# Editing a minibinder against a phage portal protein

The target is a phage portal protein from Bacillota, possibly a single domain of it.

Target sequence: MDIFLSINNREQVIQLPVVPSEFRIPNPQNHETFTTINQGDIRLIGKRGLQTITIDSFFPSKDYPFLRSRQYWGWEYVDIIQSWIDREVPIRLIITNTPINMAVTIDDFEYGPRDGSGDVYYTLPLTEFKFIELKSRGV

Starting binder: EDELDEFDDDELFDAFLEFAAEALRSGEASGEEREELDRLLTQVLTNPGLSVAEIFRQFRPTSPWFDRLVERVLERARRKRRA

In silico complex, binder last:
């Protein structure tokens, strides 16, 4: 299982160097009015909402045997992700060996050192982005 | 196959990602097929300097499922153009 982030299809692709050992996708509860077949509106509780995924990990500043990628180091990842945030467009989250492939927005990217190692620890909260389709598929 | 050349790289990439997600969700890709799909997807994502078509042509499949994979990706690319 590997985690990839990309912008503008494959203009730039990064592989997260340290994959979290645990991964949960919270499905935020939206209270929406809906129609029942027999009773008017149906309320969808906890089943409709944009998916959010929070990644808590670190960008290594030195080589470790468990690294998934060695293309970039430490603050270089931060610079890349910040440059994507500055472009103000959605990015793509792909988690291999899972059906997760979706456009996301970056909510609050937090990062910083935790100790003297030089490793950059981060929290990357991602929220599903759905493109608004302005016209049906024509047929 | 020459139909791969009819689509630009972004079209093939989007179609491939959509197929991969659906194949895993539906259970169509399981066992060795899932491992083969994961290997192919990783090659596409780790080699953005190569087109999806080039990667598909040089891919060394372990089963005949790959021929069906390519056709399914092309079907999705054709469908997306009509939308």
């Amino acid at each position: 299982m590997d985690i990839f982030l990309s912008i503008n299809n494959r203009e730039q692709v990064i592989q997260l160097p340290v994959v979290p050992s645990e991964f949960r996708i919270p499905n935020p509860q939206n209270h929406e009015t809906f129609t029942t077949i027999n009773q008017g509106d149906i309320r969808l509780i906890g089943k409709r909402g944009l998916q959010t995924i929070t990644i808590d990990s670190f960008f290594p500043s030195k080589d470790y045997p468990f690294l998934r990628s060695r293309q970039y180091w430490g603050w270089e990842y931060v610079d890349i992700i910040q440059s994507w945030i500055d472009r103000e467009v959605p990015i793509r989250l792909i988690i291999t060996n899972t059906p997760i492939n979706m456009a996301v927005t970056i909510d609050d990217f937090e990062y910083g050192p935790r100790d003297g190692s030089g490793d950059v620890y981060y929290t990357l909260p991602l929220t599903e982005f759905k493109f608004i389709e302005l016209k049906s598929r024509g047929v | 196959e020459d139909e791969l050349d009819e689509f630009d790289d972004d079209e093939l990439f989007d179609a491939f990602l959509e197929f991969a997600a659906e194949a895993l969700r539906s259970g169509e890709a399981s066992g060795e097929e899932r491992e083969e799909l994961d290997r192919l997807l990783t090659q596409v994502l780790t080699n953005p300097g190569l087109s999806v078509a080039e990667i598909f042509r040089q891919f060394r499949p372990t089963s005949p499922w790959f021929d069906r994979l390519v056709e399914r990706v092309l079907e999705r690319a054709r469908r997306k153009r009509r939308a």

All structures and outcomes here are computed; no binder was made or tested.

## Step 1: Leu45Ile

Each step edits the template, the best binder so far. What happens when its leucine in helix 3 becomes isoleucine?

Prediction: Binding weakens sharply, and the starting template stays. Leu45 rests against target Phe4 and Ile94, whereas the variant cannot be placed reliably. Both side chains are hydrophobic, so shape probably matters: isoleucine branches closer to the backbone.

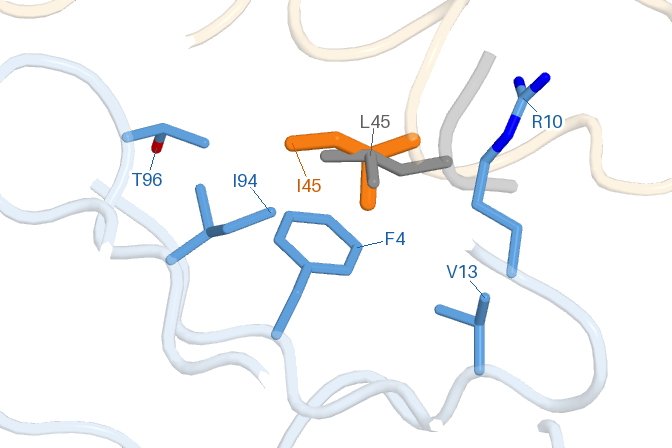
Leu45Ile near target Phe4 and Ile94, with the old side chain gray, the new one orange and target residues blue. In every panel, a dashed line is a polar contact in that particular model; only those that persist from model to model count as bonds in the text.

## Step 2: Asp38Trp + Leu45Glu

How does helix 3 respond to a large ring and a relocated charge?

Prediction: The variant is far inferior by the score and is dropped. Its binding position is uncertain. Tryptophan replaces an aspartate that hydrogen-bonds to target Thr96 and the Asn97 backbone, while glutamate puts charge where leucine meets a hydrophobic patch. Either could be costly.

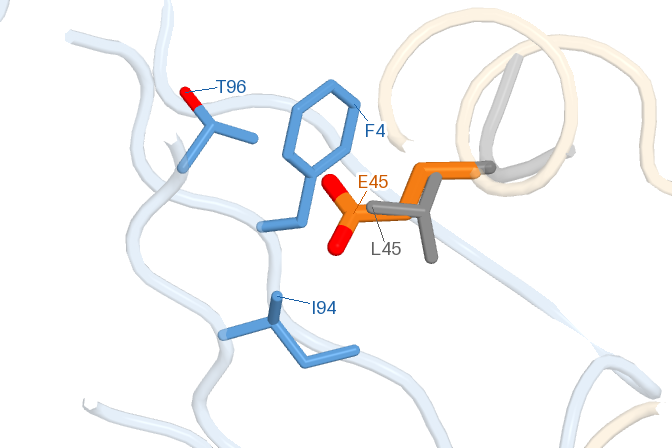
Leu45Glu, overlaid on the earlier pose, near target Phe4, Ile94 and Thr96.

## Step 3: Leu24Tyr + Val52Gly

What follows from enlarging a side chain in helix 2 and removing one in helix 4?

Prediction: The pair comes out about level, leaving the template unchanged. Tyr24 keeps leucine's packing against target Asn97, Thr98 and Pro99, reaches Thr96 and hydrogen-bonds to the Asn97 backbone. Gly52 loses valine's faint contact with target Arg10, whose salt bridging shifts from binder Asp9 to Asp10 and Asp14.

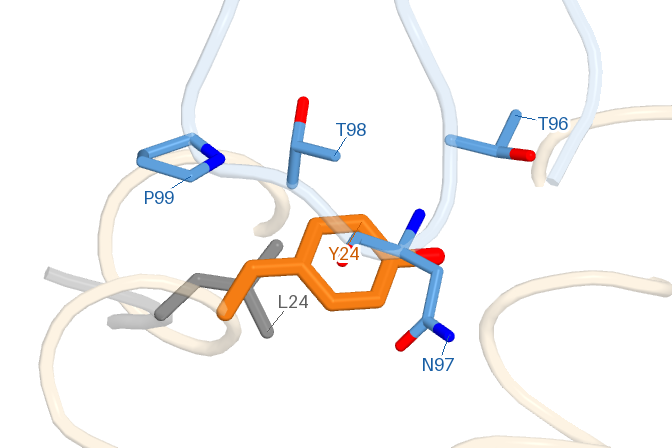
Leu24Tyr beside target Thr96, Asn97, Thr98 and Pro99.

## Step 4: Asp10Glu

Does lengthening this acid in helix 2 matter?

Prediction: Glu10 comes out ahead and enters the template. It still lies against target Asn9 but lacks aspartate's hydrogen bond. Elsewhere, binder Pro48 gains packing with target Arg10. The longer acid may let the binder settle differently, though its own contacts do not explain the gain.

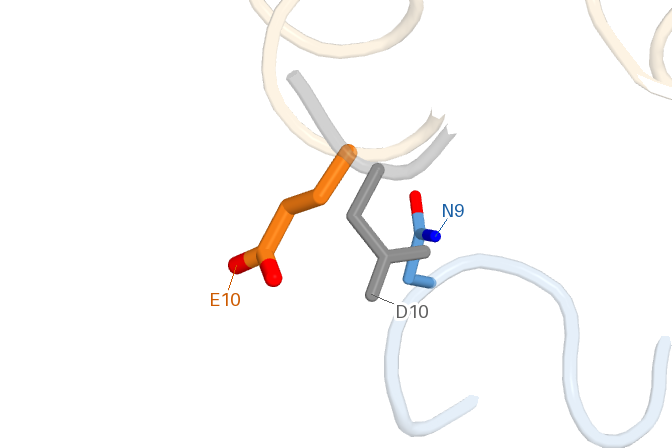
Asp10Glu beside target Asn9.

## Step 5: Arg34Gln + Leu50Glu

How does the binder fare with one positive charge removed and a negative one added?

Prediction: It falls far behind, and neither edit is kept. In helix 3, Arg34 packs against target Asn97 and hydrogen-bonds to its side chain and backbone; the shorter glutamine only grazes it. Loop residue 50 retains its backbone hydrogen bond to target Arg10, while binder Leu24 loses target Pro99. The contacts suggest position 34 as the likelier cause.

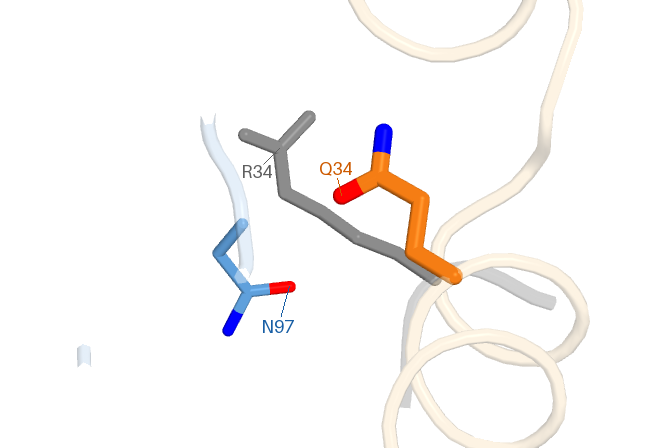
Arg34Gln beside target Asn97.

## Step 6: Glu10Gly + Phe13Tyr

What comes of these edits a turn apart in helix 2?

Prediction: They weaken binding and are discarded. Gly10 hardly reaches target Asn9, while Tyr13 packs against target Asn9 and Arg10 as phenylalanine does. Farther along, the helix gains contact with target Asn101 but loses packing at Asn97 and Pro99. Glycine's flexibility or tyrosine's hydroxyl may shift it.

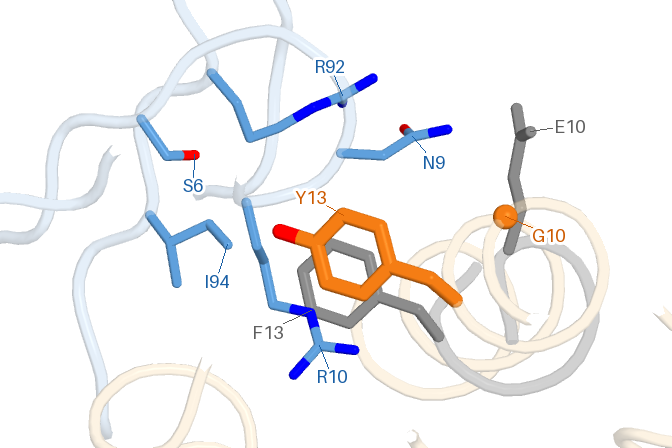
Phe13Tyr and Glu10Gly near target Asn9, Arg10 and Ile94.

## Step 7: Glu10Leu

What does a hydrophobic side chain do at this position?

Prediction: Leu10 is far inferior by the score, so glutamate remains. Glu10 lies against target Asn9, but the variant has no dependable placement. Since aspartate also supports a modelled complex, an acid seems to suit the polar, positive surroundings of target Asn9 and Arg10.

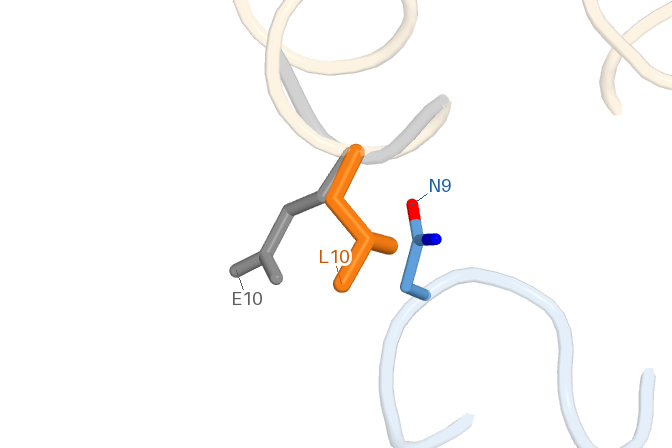
Glu10Leu, overlaid on the earlier pose, beside target Asn9.

## Step 8: Asp14Glu

What is the effect of extending another acid in helix 2?

Prediction: The score is essentially unchanged, and the template stands. Asp14 has no lasting target contact, whereas the longer glutamate forms a salt bridge with target Arg92. Exposed charges already interact well with water, which may explain why pairing them adds so little.

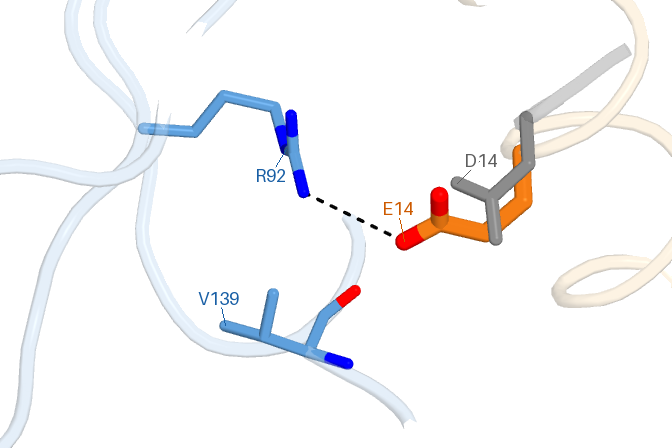
Asp14Glu with target Arg92 and Val139.

## Step 9: Arg25Gly + Leu50Phe

How do a glycine in helix 2 and an aromatic loop residue combine?

Prediction: The variant trails by a wide margin and is set aside. No trustworthy complex emerges. Glycine removes the side chain that leans on target Pro99 and may loosen the helix; phenylalanine could disturb the loop backbone that bonds to target Arg10. Their effects cannot be separated.

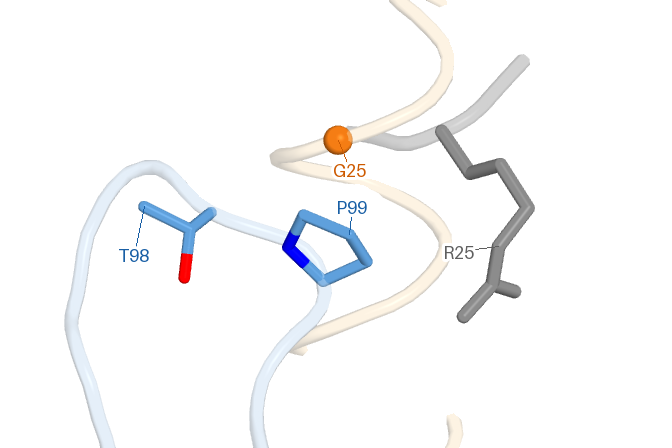
Arg25Gly near target Thr98 and Pro99.

## Step 10: Leu24Phe

What does a plain aromatic ring do here?

Prediction: It roughly ties with the template, which keeps leucine. Phe24 preserves packing against target Asn97 and Thr98 but gives up Pro99. This target loop apparently accommodates a ring without rewarding it.

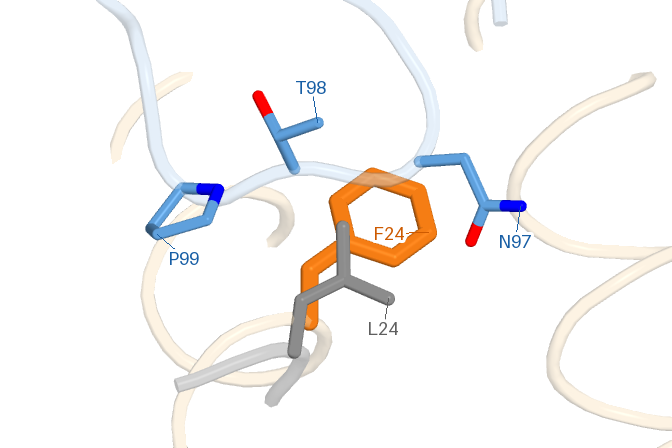
Leu24Phe beside target Asn97, Thr98 and Pro99.

## Step 11: Arg34Gln + Pro61Gly

How does Gln34 behave when paired with a different loop edit?

Prediction: Binding weakens greatly, and the template is retained. Gln34 loses arginine's hold on target Asn97, although binder Asp38 gains a hydrogen bond to that residue's backbone. Position 61 makes no stable target contact either way. Arg34Gln is the common suspect with step 5, but is never tested alone.

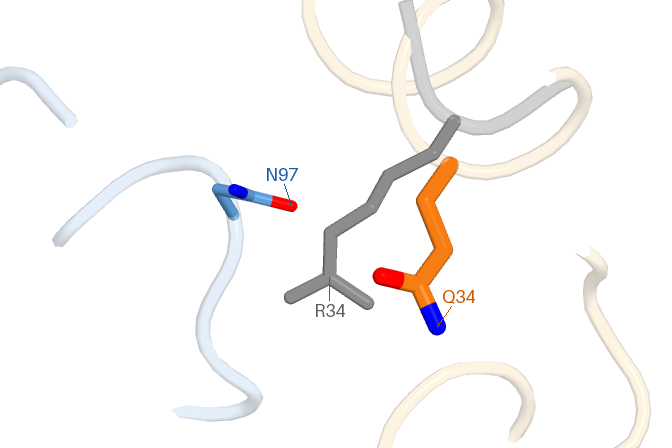
Arg34Gln near target Asn97.

## Step 12: Phe13Trp + Ala21Gly + Leu50Phe + Val52Leu

What results from enlarging three side chains and removing another?

Prediction: This design is much inferior by the score and goes no further. Its placement is unresolved. In the template, Phe13 meets target Asn9 and Arg10, Ala21 meets Pro99, the Leu50 backbone bonds to Arg10, and Val52 skims it. Crowding around target Arg10 is plausible, as is helix loosening by glycine.

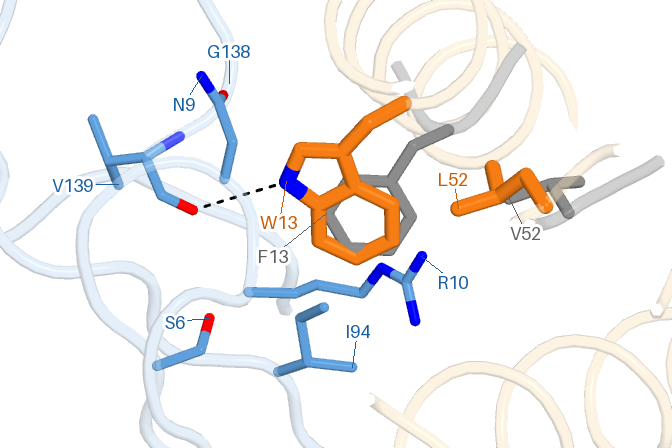
Phe13Trp and Val52Leu near target Asn9, Arg10 and Ile94.

## Step 13: Asp14Glu + Ala21Ser + Leu24Trp + Leu50Glu

What results from three edits along helix 2 and an acid in the loop?

Prediction: The combination strengthens binding, and all four edits enter the template. Glu14 again pairs with target Arg92. Ser21 keeps alanine's packing on target Pro99, and its hydroxyl allows a hydrogen bond to that backbone. Trp24 exchanges target Pro99 for Thr96 and hydrogen-bonds to Asn97. Glu50 preserves the backbone bond to target Arg10.

Meanwhile, binder Arg34 loses its hydrogen bonds to target Asn97, so these are not indispensable, and binder Asp38 switches its bond from target Thr96 to Asn97. No single edit can take the credit.

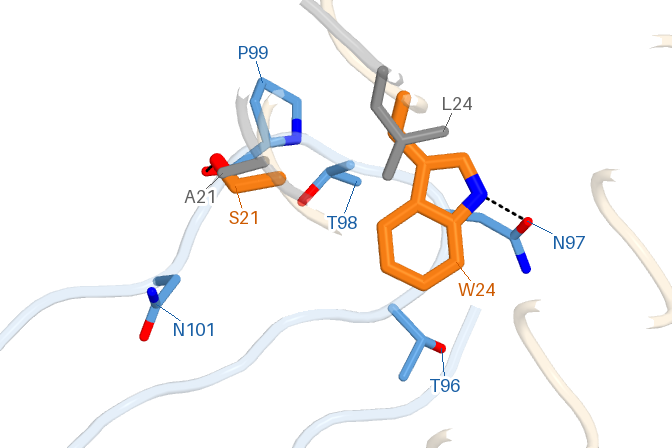
Leu24Trp and Ala21Ser near target Thr96, Asn97, Thr98 and Pro99.

## Step 14: Trp24Phe + Ala83Gln

Do a smaller ring and a polar final residue change matters?

Prediction: The designs come out about even, so the template holds. Phe24 gives up target Thr96 and the hydrogen bond to Asn97 but reaches Pro99. Possibly compensating, binder Arg34 bonds to target Asn97, while binder Asp38 and Leu41 engage Thr96. Position 83 has no persistent target contact in either design.

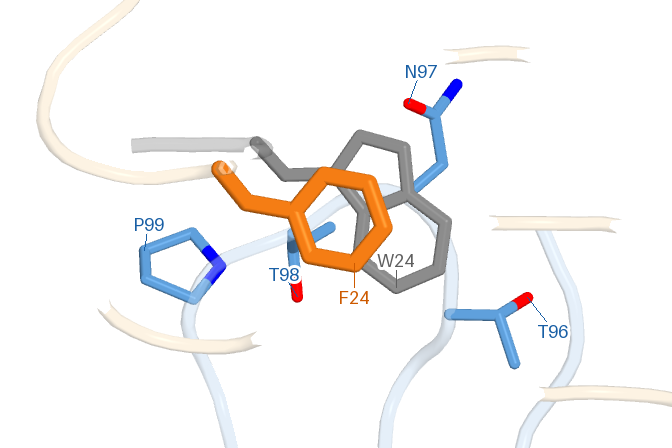
Trp24Phe beside target Thr96, Asn97, Thr98 and Pro99.

## Step 15: Phe13Ile + Glu14His + Val44Ala + Glu50Leu

How does the binder take edits across helix 2, helix 3 and the loop?

Prediction: It finishes far behind, and none is adopted. The model finds no convincing arrangement. Ile13 and Ala44 shrink side chains that pack against target Arg10, and His14 removes the acid paired with target Arg92. Leu50 restores a residue already compatible with the backbone bond to Arg10. Lost packing may contribute, but the cause is unresolved.

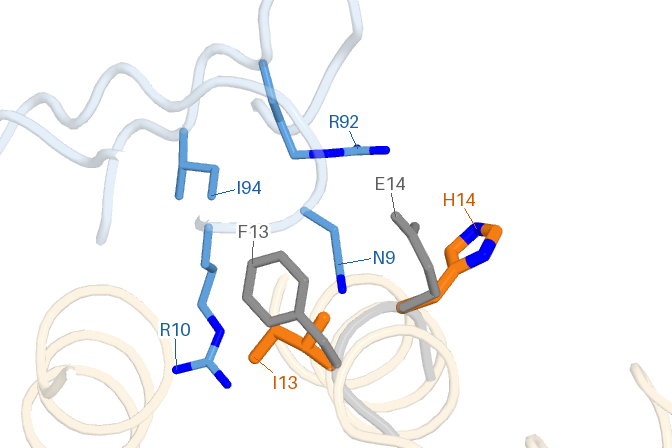
Glu14His and Phe13Ile, overlaid on the earlier pose, near target Arg10 and Arg92.

## Step 16: Thr46Arg + Arg76Ile

What happens when helix 3 gains an arginine and helix 5 loses one?

Prediction: The pair is superior by the score and joins the template. Thr46 rests on target Phe4; the longer Arg46 instead hydrogen-bonds to target Gln15 and the Arg68 backbone. Position 76 forms no regular target contact before or after. The new bonds offer a plausible explanation, though Ile76 could help indirectly.

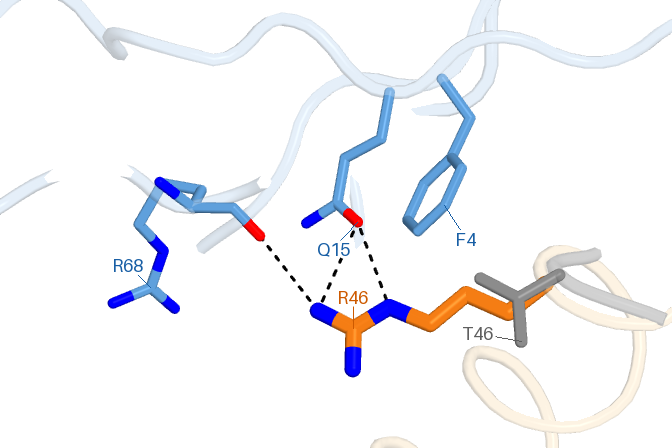
Thr46Arg with target Phe4, Gln15 and Arg68.

## Step 17: Glu10Ala + Leu17Trp + Asp38Glu + Asn47Arg

What follows from shortening one side chain and enlarging three?

Prediction: Binding is much weaker, and the edits are dropped. Ala10 loses target Asn9 and only brushes Arg10. Trp17 keeps target Ile94 and Asn101 but trades Arg92 for Pro99 and Ile100. Glu38 leaves target Asn97 to bond with Thr96 and the Met1 backbone, staying near the like-charged Asp2. Arg47 loses asparagine's faint contact with target Arg10.

Binder Glu14's salt bridge, Ser21's hydrogen bond and Val44's packing also disappear. The bulky tryptophan may displace helix 2, but other edits could share the blame.

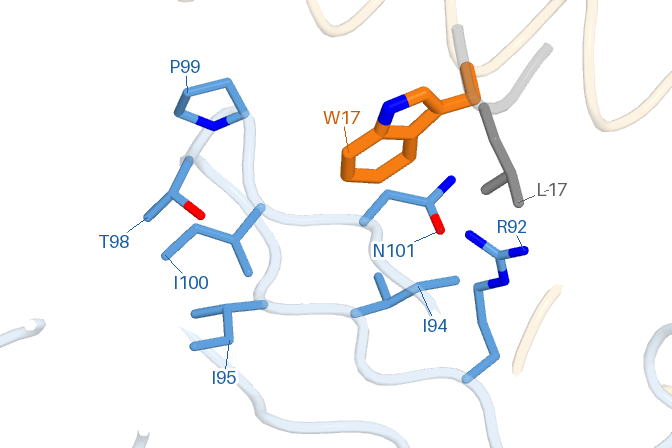
Leu17Trp near target Arg92, Ile94, Pro99 and Asn101.

## Step 18: Pro48Phe

How does an aromatic ring compare with proline in the loop after helix 3?

Prediction: Phe48 is inferior by the score, so proline stays. The ring keeps proline's packing on target Arg10 and Val13 and adds Gln12, while binder Leu45 also reaches Val13. These contacts do not explain the loss; proline's rigidity may help shape the loop.

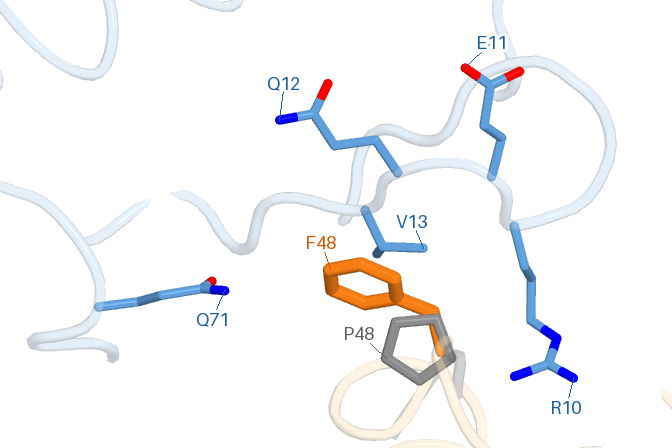
Pro48Phe near target Arg10, Gln12 and Val13.

## The resulting binder

The best design is the template from step 16, carrying Asp10Glu + Asp14Glu + Ala21Ser + Leu24Trp + Thr46Arg + Leu50Glu + Arg76Ile. It comes out far ahead of the start in the prediction, with a confidently modelled interface.

Final sequence: EDELDEFDDEELFEAFLEFASEAWRSGEASGEEREELDRLLTQVLRNPGESVAEIFRQFRPTSPWFDRLVERVLEIARRKRRA

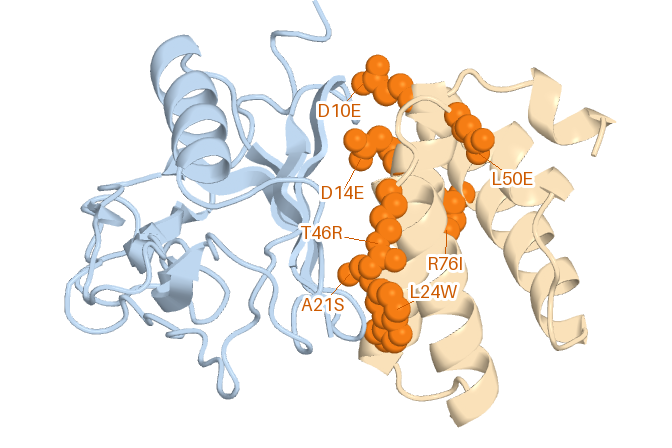
The whole final complex, with the target pale blue, the binder pale orange and side chains that differ from the start as orange spheres.

## What this target wants

The predictions favor surrounding target Asn9 and Arg10 with acids at binder positions 9 and 10, preferably glutamate at 10, packing from Phe13, Val44 and Pro48, and backbone hydrogen bonds from positions 44 and 50. On the target's strands, they favor leucine at binder 45 against Phe4 and Ile94, with binder Leu17 also covering Ile94.

Along the target loop from Thr96 to Pro99, the best model uses a small hydrogen-bonding Ser21, a large side chain at 24, where several are tolerated, and Arg25 and Asp38. At the edges, binder Arg46 reaches target Gln15 and the Arg68 backbone, while binder Glu14 pairs with target Arg92, although that edit alone is neutral.

The clearest edits to avoid are Leu45Ile, Glu10Leu and, less severely, Pro48Phe. Arg34Gln, Leu50Phe and glycines in helix 2 appear only in losing combinations, so they are suspect rather than individually shown to be harmful. Extra contacts alone do not guarantee stronger predicted binding.